# Tuning a minibinder against an extensin-like domain

The starting design was a 63-residue minibinder that laid two helices against its target, with the loop between them and a third helix adding contacts. The target was an extensin-like C-terminal domain-containing protein from Alphaproteobacteria.

Target sequence: MVQTRQGLAAMVMLWSSIVAAQPVPPLPPPRPSDVNPPAPTPVPQVERPPIEAATPPQAEPGTCLTELKAAGFDIETAEQPSSSNEGCRIEAPVRLKAVPVPSRPGTTVRLTDQPVLSCRFADRLGHWIGDLVAPLVAGIKETELRAVRTGPGFECRNRNRATTGKLSAHAEGLAIDIAGFEFANGSIVFIKPEAGAAPDPALASLRIAACGWFTTILGPGSDEAHHDHLHVDIEQHGSSDRYRICQ

Starting binder sequence: MESFKKGVKYLTDRGLELAIKYFIFYYKNSDFISYSDKEKVKKQIEILLEEYKKRNGKELIKF

Backbone model:
């Protein structure tokens, strides 16, 4: 949208040059992205960071739990949830209780609902919390992150609780909903700001940081179902793992 | 922006590099509501890159 100031100048040019081009609905959705099938959404082309920085950490499925425990995660095997829906199955199910903060040895951040997740998602989520969220907000808020207010993780349901259609990423343990953050000074920052309150500036930074770290991030302003939490998941979109939805 | 600078100093080396990657990704691929929003994210990227230079003695990229 900000690019549209440059596009506004181009739109004025287009207006004068395309008076009769397309007498269809009011301006636009821009449809230039529909002219050619888009290539996979590129990950930003920063001059190739060190290999460790270029790939989010992912433990192998067979060693995931052991590696996370060795890294200091408070995590344990969970039983596969019972369900009549065959699609509601979790690869390597775990219960994630707390994650370490490597920049502050000896500290952990709790997940309040102790979510049940696929181990590979627990790995992705836990490192996001420990390597990025906790240190960033500690500096921004000048107090330590103590807990992330989460939902339960696994839920056997369709997207947006529809009666038909695609299963939610929660149905495979690949998603979590975040309602807020608890700090050592007793304050709580909720994803949904109180009426009339300005959004906490830490939240904008965390949503930006989540974009691309997860394949899907949905929060307030994306749709009605996400007005009071931040949904993140690692569901693959399309034929590669490069496409991202950040709303 | 001062509070963001404080937060950036607490990032691990891994966290810093991933933040740079994903803030730049966001900047290049998001539809911003206003120039002030886009400029705010650009300043955050500059802060991240400055911290990288401080830690490593060289610039990662010019932005």
């Amino acid at each position: 949208m900000v690019q549209t100031r440059q596009g506004l100048a181009a739109m004025v040019m287009l207006w004068s040059s395309i008076v009769a081009a397309q007498p269809v609905p009011p301006l636009p959705p821009p449809r230039p992205s529909d002219v050619n099938p888009p290539a996979p959404t590129p990950v930003p082309q920063v001059e190739r960071p060190p290999i460790e920085a270029a790939t989010p950490p992912q433990a192998e499925p067979g060693t995931c739990l052991t590696e996370l425990k060795a890294a200091g995660f408070d995590i344990e095997t969970a039983e596969q949830p019972s369900s009549s829906n065959e699609g509601c199955r979790i690869e390597a199910p775990v219960r994630l209780k707390a994650v370490p903060v490597p920049s502050r040895p000896g500290t952990t951040v709790r997940l309040t609902d102790q979510p049940v997740l696929s181990c590979r998602f627990a790995d992705r989520l836990g490192h996001w919390i420990g390597d990025l969220v906790a240190p960033l907000v500690a500096g921004i808020k000048e107090t330590e992150l103590r807990a992330v207010r989460t939902g339960p993780g696994f839920e056997c349901r369709n997207r947006n609780r529809a009666t038909t259609g695609k299963l939610s990423a929660h149905a495979e343990g690949l998603a979590i909903d975040i309602a807020g953050f608890e700090f050592a000074n007793g304050s709580i920052v909720f994803i949904k700001p109180e009426a009339g309150a300005a959004p906490d500036p830490a939240l904008a930074s965390l949503r930006i940081a989540a974009c691309g770290w997860f394949t899907t991030i949905l929060g307030p302003g994306s749709d009605e179902a996400h007005h009071d939490h931040l949904h993140v998941d690692i569901e693959q979109h399309g034929s590669s793992d490069r496409y991202r939805i950040c709303q | 922006m001062e509070s963001f600078k404080k937060g950036v100093k607490y990032l691990t080396d891994r966290g810093l590099e991933l933040a740079i990657k994903y803030f730049i990704f966001y900047y290049k691929n998001s539809d911003f509501i206003s120039y002030s929003d886009k400029e705010k994210v650009k300043k955050q990227i500059e802060i991240l890159l400055e911290e990288y230079k401080k830690r490593n003695g060289k610039e990662l990229i010019k932005f």

The binder's first helix lay along target residues P135 to I140, with binder K6 forming a salt bridge to target E142. The following loop reached target P102 and S103. The second helix paired R14 with target D131 and set L18, Y22, F23, F25 and Y26 against the target's helical stretch from S205 to W213. From the third helix, Q44 hydrogen-bonded to target S205.

Every structure and outcome here was computed by a model, and none was measured. Each new design was compared with the baseline, meaning the best design up to that point.

## 1. G to T at position 7

Changing G to T at position 7 made predicted binding far weaker. In the first helix, G7 had only grazed target P135, L136, G139 and I140, and with threonine the model could not place the binder reliably. Glycine has no side chain and lets helices approach closely, so a branched residue probably crowded the junction. The starting design remained the baseline.

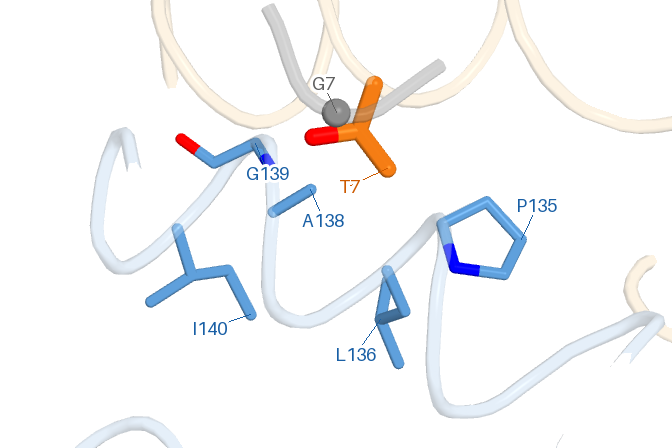
G to T at position 7 near target P135, L136, G139 and I140, with the old side chain gray, the new one orange and target residues blue. Only one of the repeated predictions is pictured each time, with dashes for its possible hydrogen bonds; the text follows the consensus of the predictions, so the two can differ.

## 2. F to S at position 4

The design with F to S at position 4 ranked worse. The first-helix ring had rested against target L136, whereas serine hydrogen-bonded to target S205, with the binder in a different pose. A small polar group apparently could not make up for the lost hydrophobic packing.

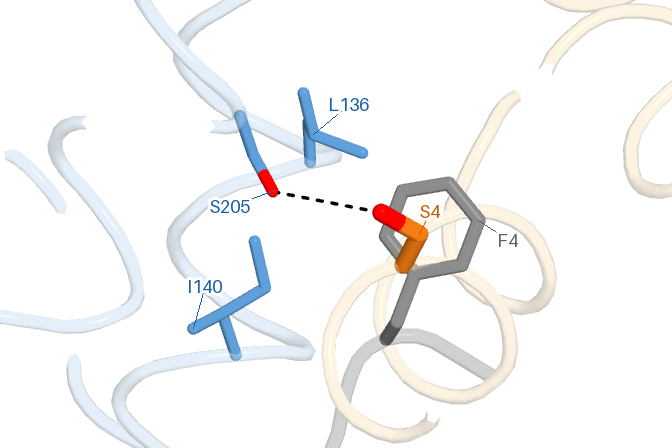
F to S at position 4, with target L136, I140 and S205.

## 3. R to F at position 14, N to F at position 29

Together, R to F at position 14 and N to F at position 29 were predicted to be harmless, though no improvement. R14 had touched target P57 and H127 and formed a salt bridge with D131. In a shifted pose, F14 lay against target A54, T55, P56 and D131, so new packing may have offset the lost charge pair. Further along the second helix, position 29 had no consistent target contact with either residue. Neither substitution was kept.

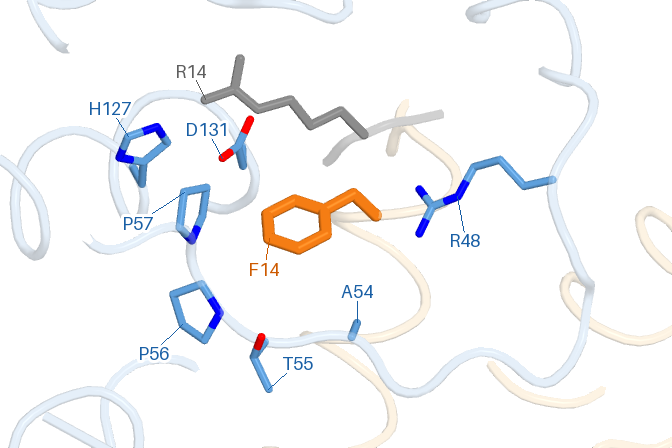
R to F at position 14, with target A54 to P57, H127 and D131.

## 4. F to L at position 4

With F to L at position 4, the design was less likely to bind, by the model. Where phenylalanine had packed against target L136, leucine only brushed L136 and S205, and the binder sat differently. Since serine also fell short, this site seemed to need the ring's size or shape as well as its hydrophobicity.

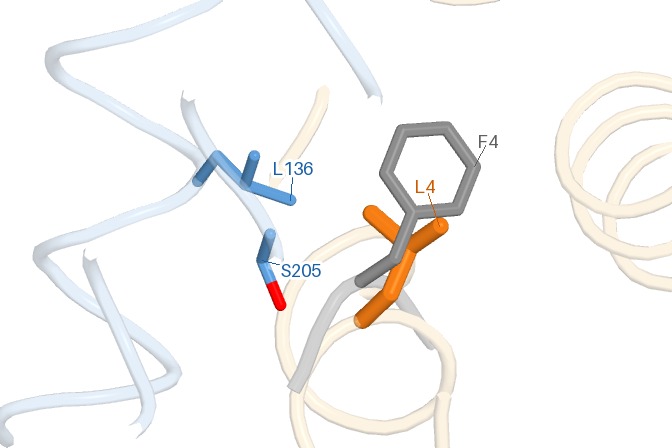
F to L at position 4 near target L136 and S205, with the old binder laid onto the new pose.

## 5. S to D at position 3, K to E at position 6

Combining S to D at position 3 with K to E at position 6 gave a design that ranked far worse. S3 had sat against target I140, while K6 touched target G139 and paired with E142. The variant had no dependable pose. Two new negative charges on the first helix could have turned attraction to E142 into repulsion, but neither substitution was tested alone.

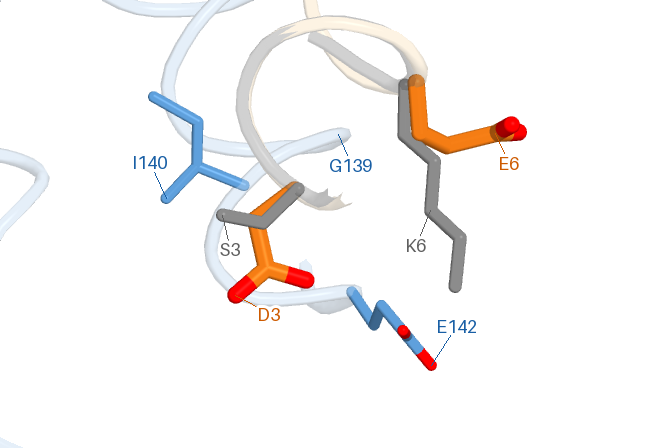
S to D at position 3 and K to E at position 6, laid onto the earlier pose beside target G139, I140 and E142.

## 6. G to M at position 7

Substituting G to M at position 7 was predicted to be very harmful. Glycine's light touch on the target helix gave way to methionine packing against target L136, S205 and A209 in a different pose. The binder probably had to move to accommodate the long side chain, at a cost the new contacts did not repay.

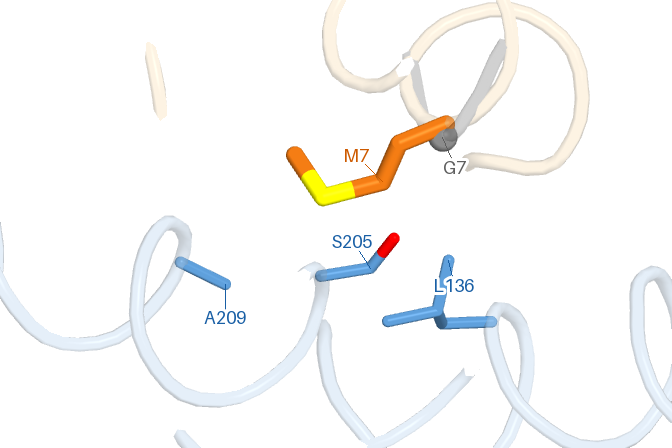
G to M at position 7 near target L136, S205 and A209, with the old binder laid onto the new pose.

## 7. Y to K at position 26

After Y to K at position 26, predicted binding was weaker. This second-helix position met target I208 and C211 both before and after, although the pose shifted. The contacts alone therefore did not explain the loss, but a flexible, charged chain may cover that nonpolar patch less well than a flat ring.

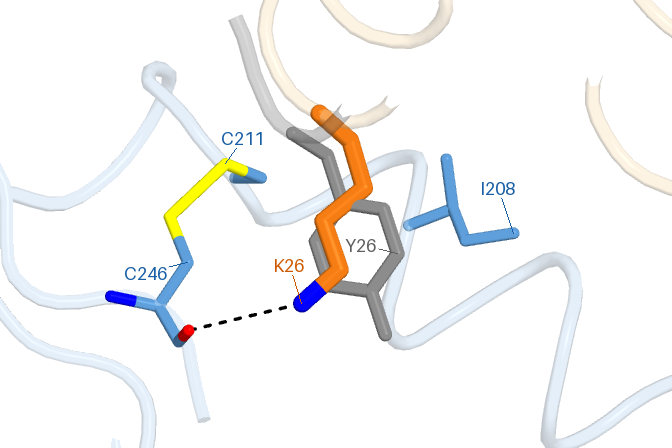
Y to K at position 26, with target I208, C211 and C246.

## 8. G to M at position 7, Y to L at position 22

Pairing G to M at position 7 with Y to L at position 22 left the ranking about level with the baseline. M7 now packed against target L136, I140 and A202. L22 kept tyrosine's contacts with target G212 and W213 and added A54 and A209. As the pose shifted, binder L11 replaced F4 against target L136, and binder Q44 lost its hydrogen bond to target S205.

M7 alone had ranked far worse, so L22 compensated for it, perhaps by letting the helices settle around the methionine. With no net gain, the pair was not kept.

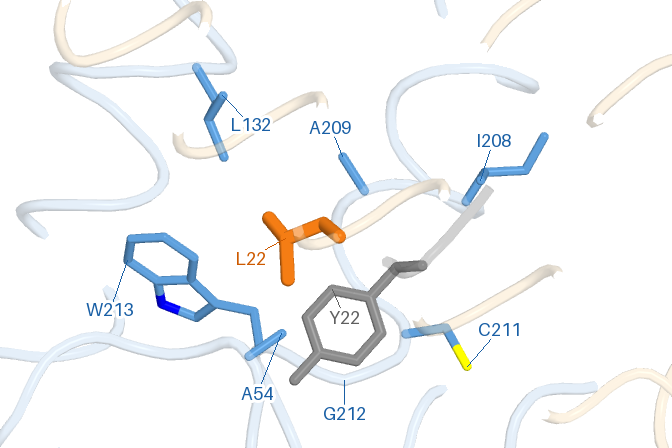
Y to L at position 22, with target A54, A209, G212 and W213.

## 9. N to H at position 29

The design with N to H at position 29 ranked better and became the baseline. Neither residue held a steady target contact from this spot at the end of the second helix, so direct contacts did not explain the gain. The pose shifted, which suggests an indirect effect on how the binder sat. H29 was carried forward.

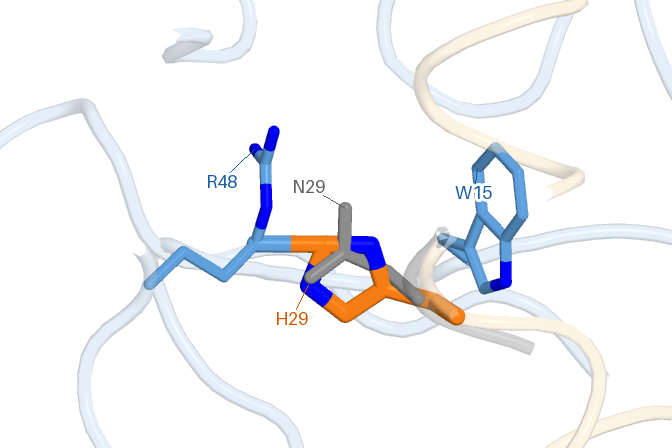
N to H at position 29, with target W15 and R48 and the old binder laid onto the new pose.

## 10. L to R at position 18, A to M at position 19

Adding L to R at position 18 and A to M at position 19 weakened predicted binding. In the second helix, R18 kept leucine's contact with target W213, and M19 pressed against target L132, which alanine had only skimmed. However, binder F4 lost target L136, binder T12 lost target P102, and binder F25 lost target G212. The larger pair may have nudged the binder off these other contacts.

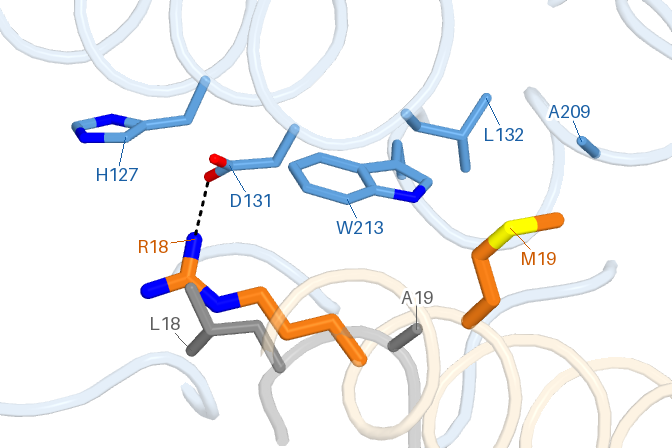
L to R at position 18 and A to M at position 19, with target H127, D131, L132 and W213.

## 11. L to R at position 18

On its own, L to R at position 18 was predicted to be harmful. Arginine still lay against target W213 but formed no salt bridge. Binder Y10 gained a backbone hydrogen bond to target S103, while binder F4, T12 and F25 lost target S205, S103 and G212, respectively. In this pose, the design plausibly paid for bringing an unpaired charge into the interface.

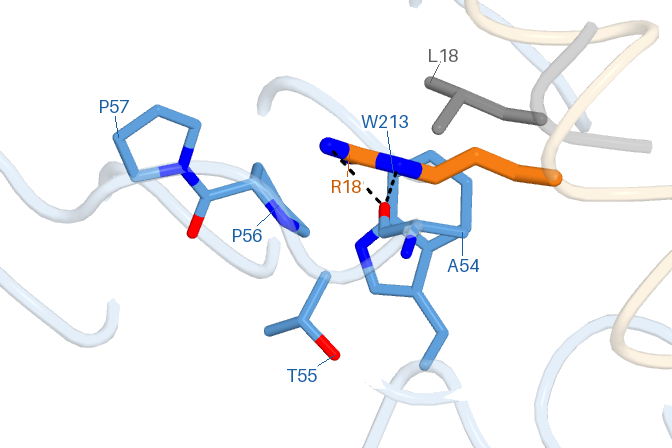
L to R at position 18, with target A54 to P57 and W213.

## 12. Y to L at position 27, F to Y at position 32

A design carrying Y to L at position 27 and F to Y at position 32 ranked worse. Neither position, one in the second helix and one in the following loop, contacted the target consistently before or after. The pose shifted and binder T12 lost target P102, but the contacts offered no clear cause.

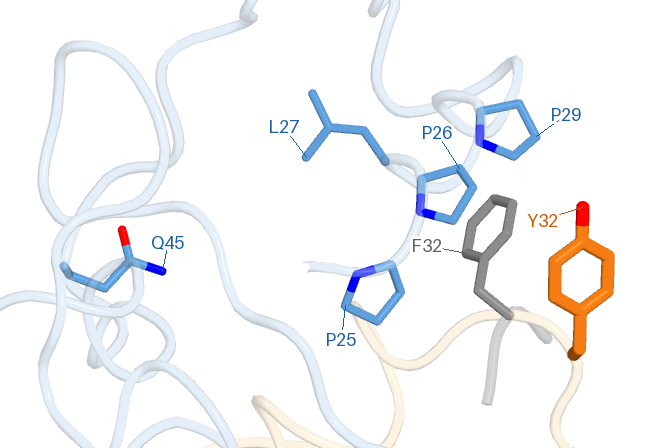
F to Y at position 32, with target P25, P26, L27, P29 and Q45.

## 13. F to W at position 25, I to W at position 33

With F to W at position 25 and I to W at position 33, predicted binding was essentially unchanged. F25 had touched target A53, C211, G212 and R244, whereas W25 met R48 and C211. Loop position 33 lost its contact with target C246, and binder Y22 gained target I51. The larger rings seemed only to trade some contacts for others, and the baseline stood.

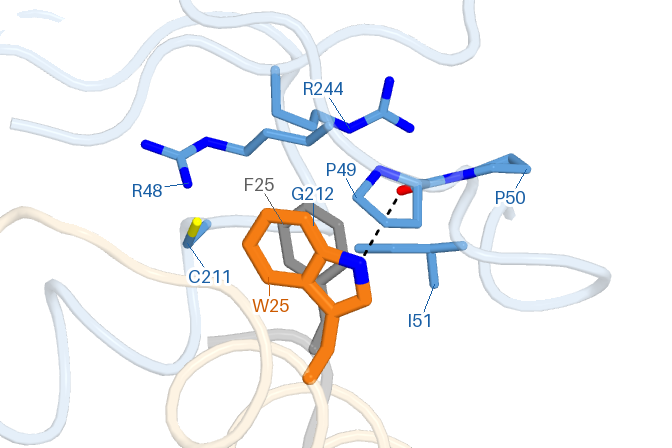
F to W at position 25, with target R48, I51, C211, G212 and R244.

## 14. L to R at position 18, F to H at position 23

Combining L to R at position 18 with F to H at position 23 made the design more likely to bind, by the model. Both joined H29 in the new baseline.

R18 kept the contact with target W213, added P56 and H127, and formed a salt bridge with D131. H23 touched only target A209, where phenylalanine had also covered S205 and I208. In the shifted pose, binder Y26 left target I208 and gained R244 and C246, binder K6 added packing against target E142, and binder F25 lost target C211 and G212.

R18 alone had ranked worse against the same baseline, so H23 made the difference in its presence. The smaller ring may have let the second helix settle where arginine could pair its charge. Whether H23 would help without R18 was not tested.

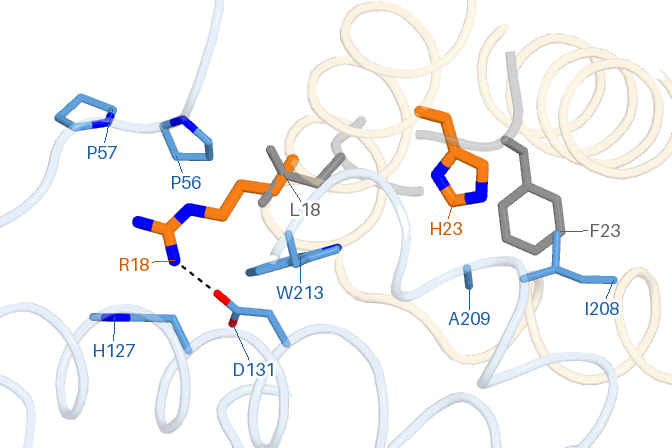
L to R at position 18 and F to H at position 23, with target P56, H127, D131, A209 and W213.

## 15. G to D at position 7, D to R at position 37

Introducing G to D at position 7 and D to R at position 37 sharply weakened predicted binding. G7 had lightly touched target P135, L136, G139 and I140, and D37 in the third helix had grazed target C246. The model found no convincing placement for the variant. A charge in the tight, nonpolar space at position 7 is a likely cause, though R37 may have contributed.

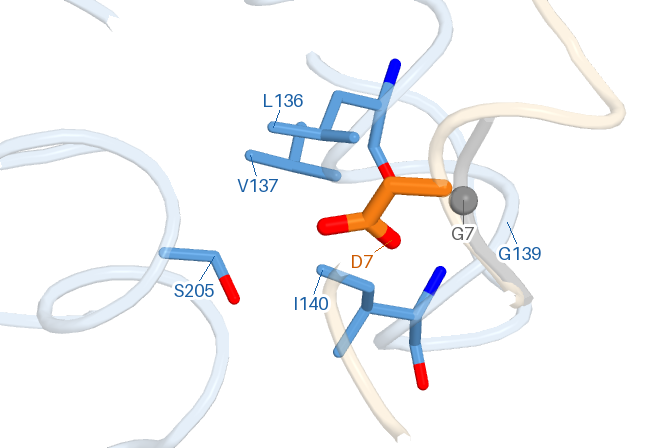
G to D at position 7, laid onto the earlier pose beside target L136, G139 and I140.

## 16. Y to K at position 26

On this baseline, Y to K at position 26 ranked far worse. Tyrosine had spanned target C211, G212, R244 and C246, and lysine retained only the two cysteines. Binder D31 also lost its salt bridge to target R242. As in design 7, lysine seemed a poor replacement for the ring, and a positive charge near target R244 may have added to the cost.

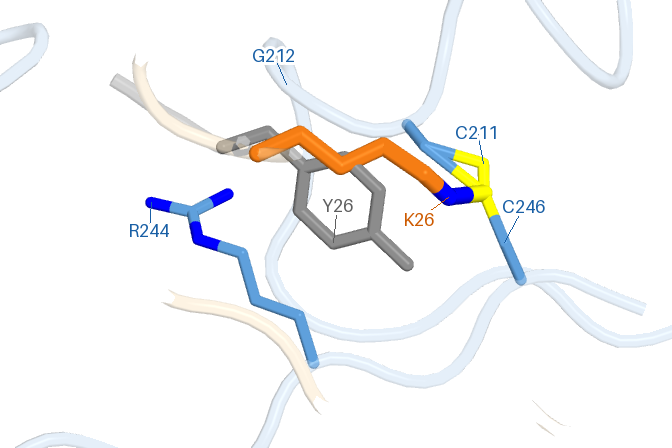
Y to K at position 26, with target C211, G212, R244 and C246.

## 17. T to F at position 12, Y to A at position 22

The substitutions T to F at position 12 and Y to A at position 22 were jointly predicted to be harmful. Loop position 12 stayed against target P102 and S103. A22 still touched target G212 and W213, but lost tyrosine's packing with P56 and R124 and its hydrogen bond to R124. Lost reach at position 22 is the more visible explanation, although it was not isolated.

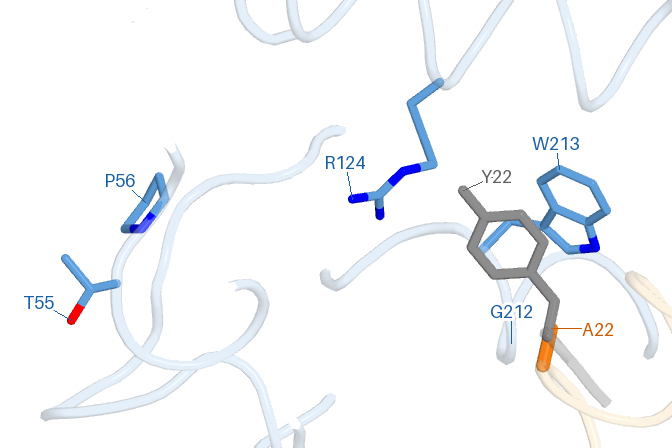
Y to A at position 22, with target P56, R124, G212 and W213.

## 18. H to F at position 23, K to I at position 40

Changing H to F at position 23 and K to I at position 40 left the design far less likely to bind, by the model. Position 23 still touched target A209, but third-helix position 40 lost target I208. Also gone were binder K6's packing against target E142, binder D31's salt bridge to target R242, and binder Q44's hydrogen bond to the backbone of target S205. These scattered losses fit the idea that H23 helped seat the binder, though removing K40 could also have been responsible.

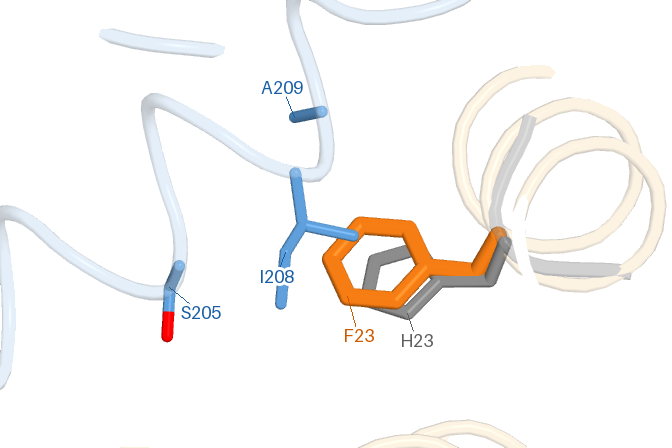
H to F at position 23 near target S205, I208 and A209, with the old binder laid onto the new pose.

## The final design

Design 14 was the best overall, ranking far better than the start with a confidently predicted interface. It carried L to R at position 18, F to H at position 23 and N to H at position 29.

Final binder sequence: MESFKKGVKYLTDRGLERAIKYHIFYYKHSDFISYSDKEKVKKQIEILLEEYKKRNGKELIKF

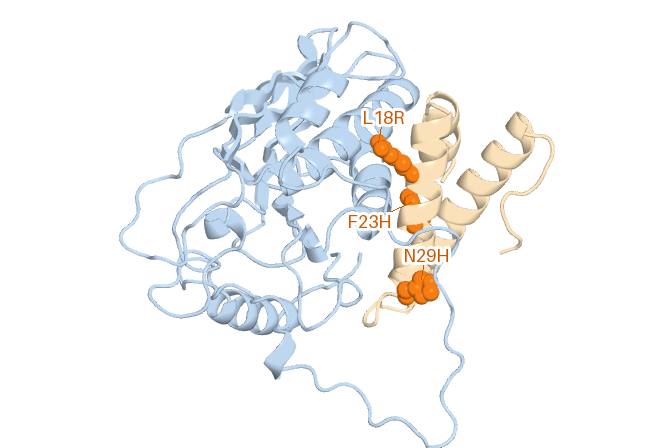
The final complex, with the target pale blue, the binder pale orange and side chains that differ from the start as orange spheres.

## What this target wants from a binder

On the binder's first helix, the predictions favor a close fit: F4's ring against target L136, glycine at position 7, and K6 paired with target E142. They argue against shrinking position 4 or making positions 3 and 6 both acidic. A larger residue at position 7 was tolerated only when methionine came with L22.

On the second helix, they favor R18 together with the compact H23, a combination that put both R14 and R18 in salt bridges with target D131. R18 was disfavored whenever F23 was present. Position 22 appears to need reach beyond target G212 and W213, which tyrosine supplied, and position 26 favors tyrosine over lysine against target C211. H29 is preferred to asparagine, for reasons that remain unclear.

Further along, the modelled interface pairs binder D31 with target R242 and sets binder K40 and Q44 against the target helix around I208, although none of these was tested alone. Simply adding aromatic bulk brought no gain. Above all, the predictions favor side chains that let the helices sit well together, so each substitution is best judged alongside the others it comes with.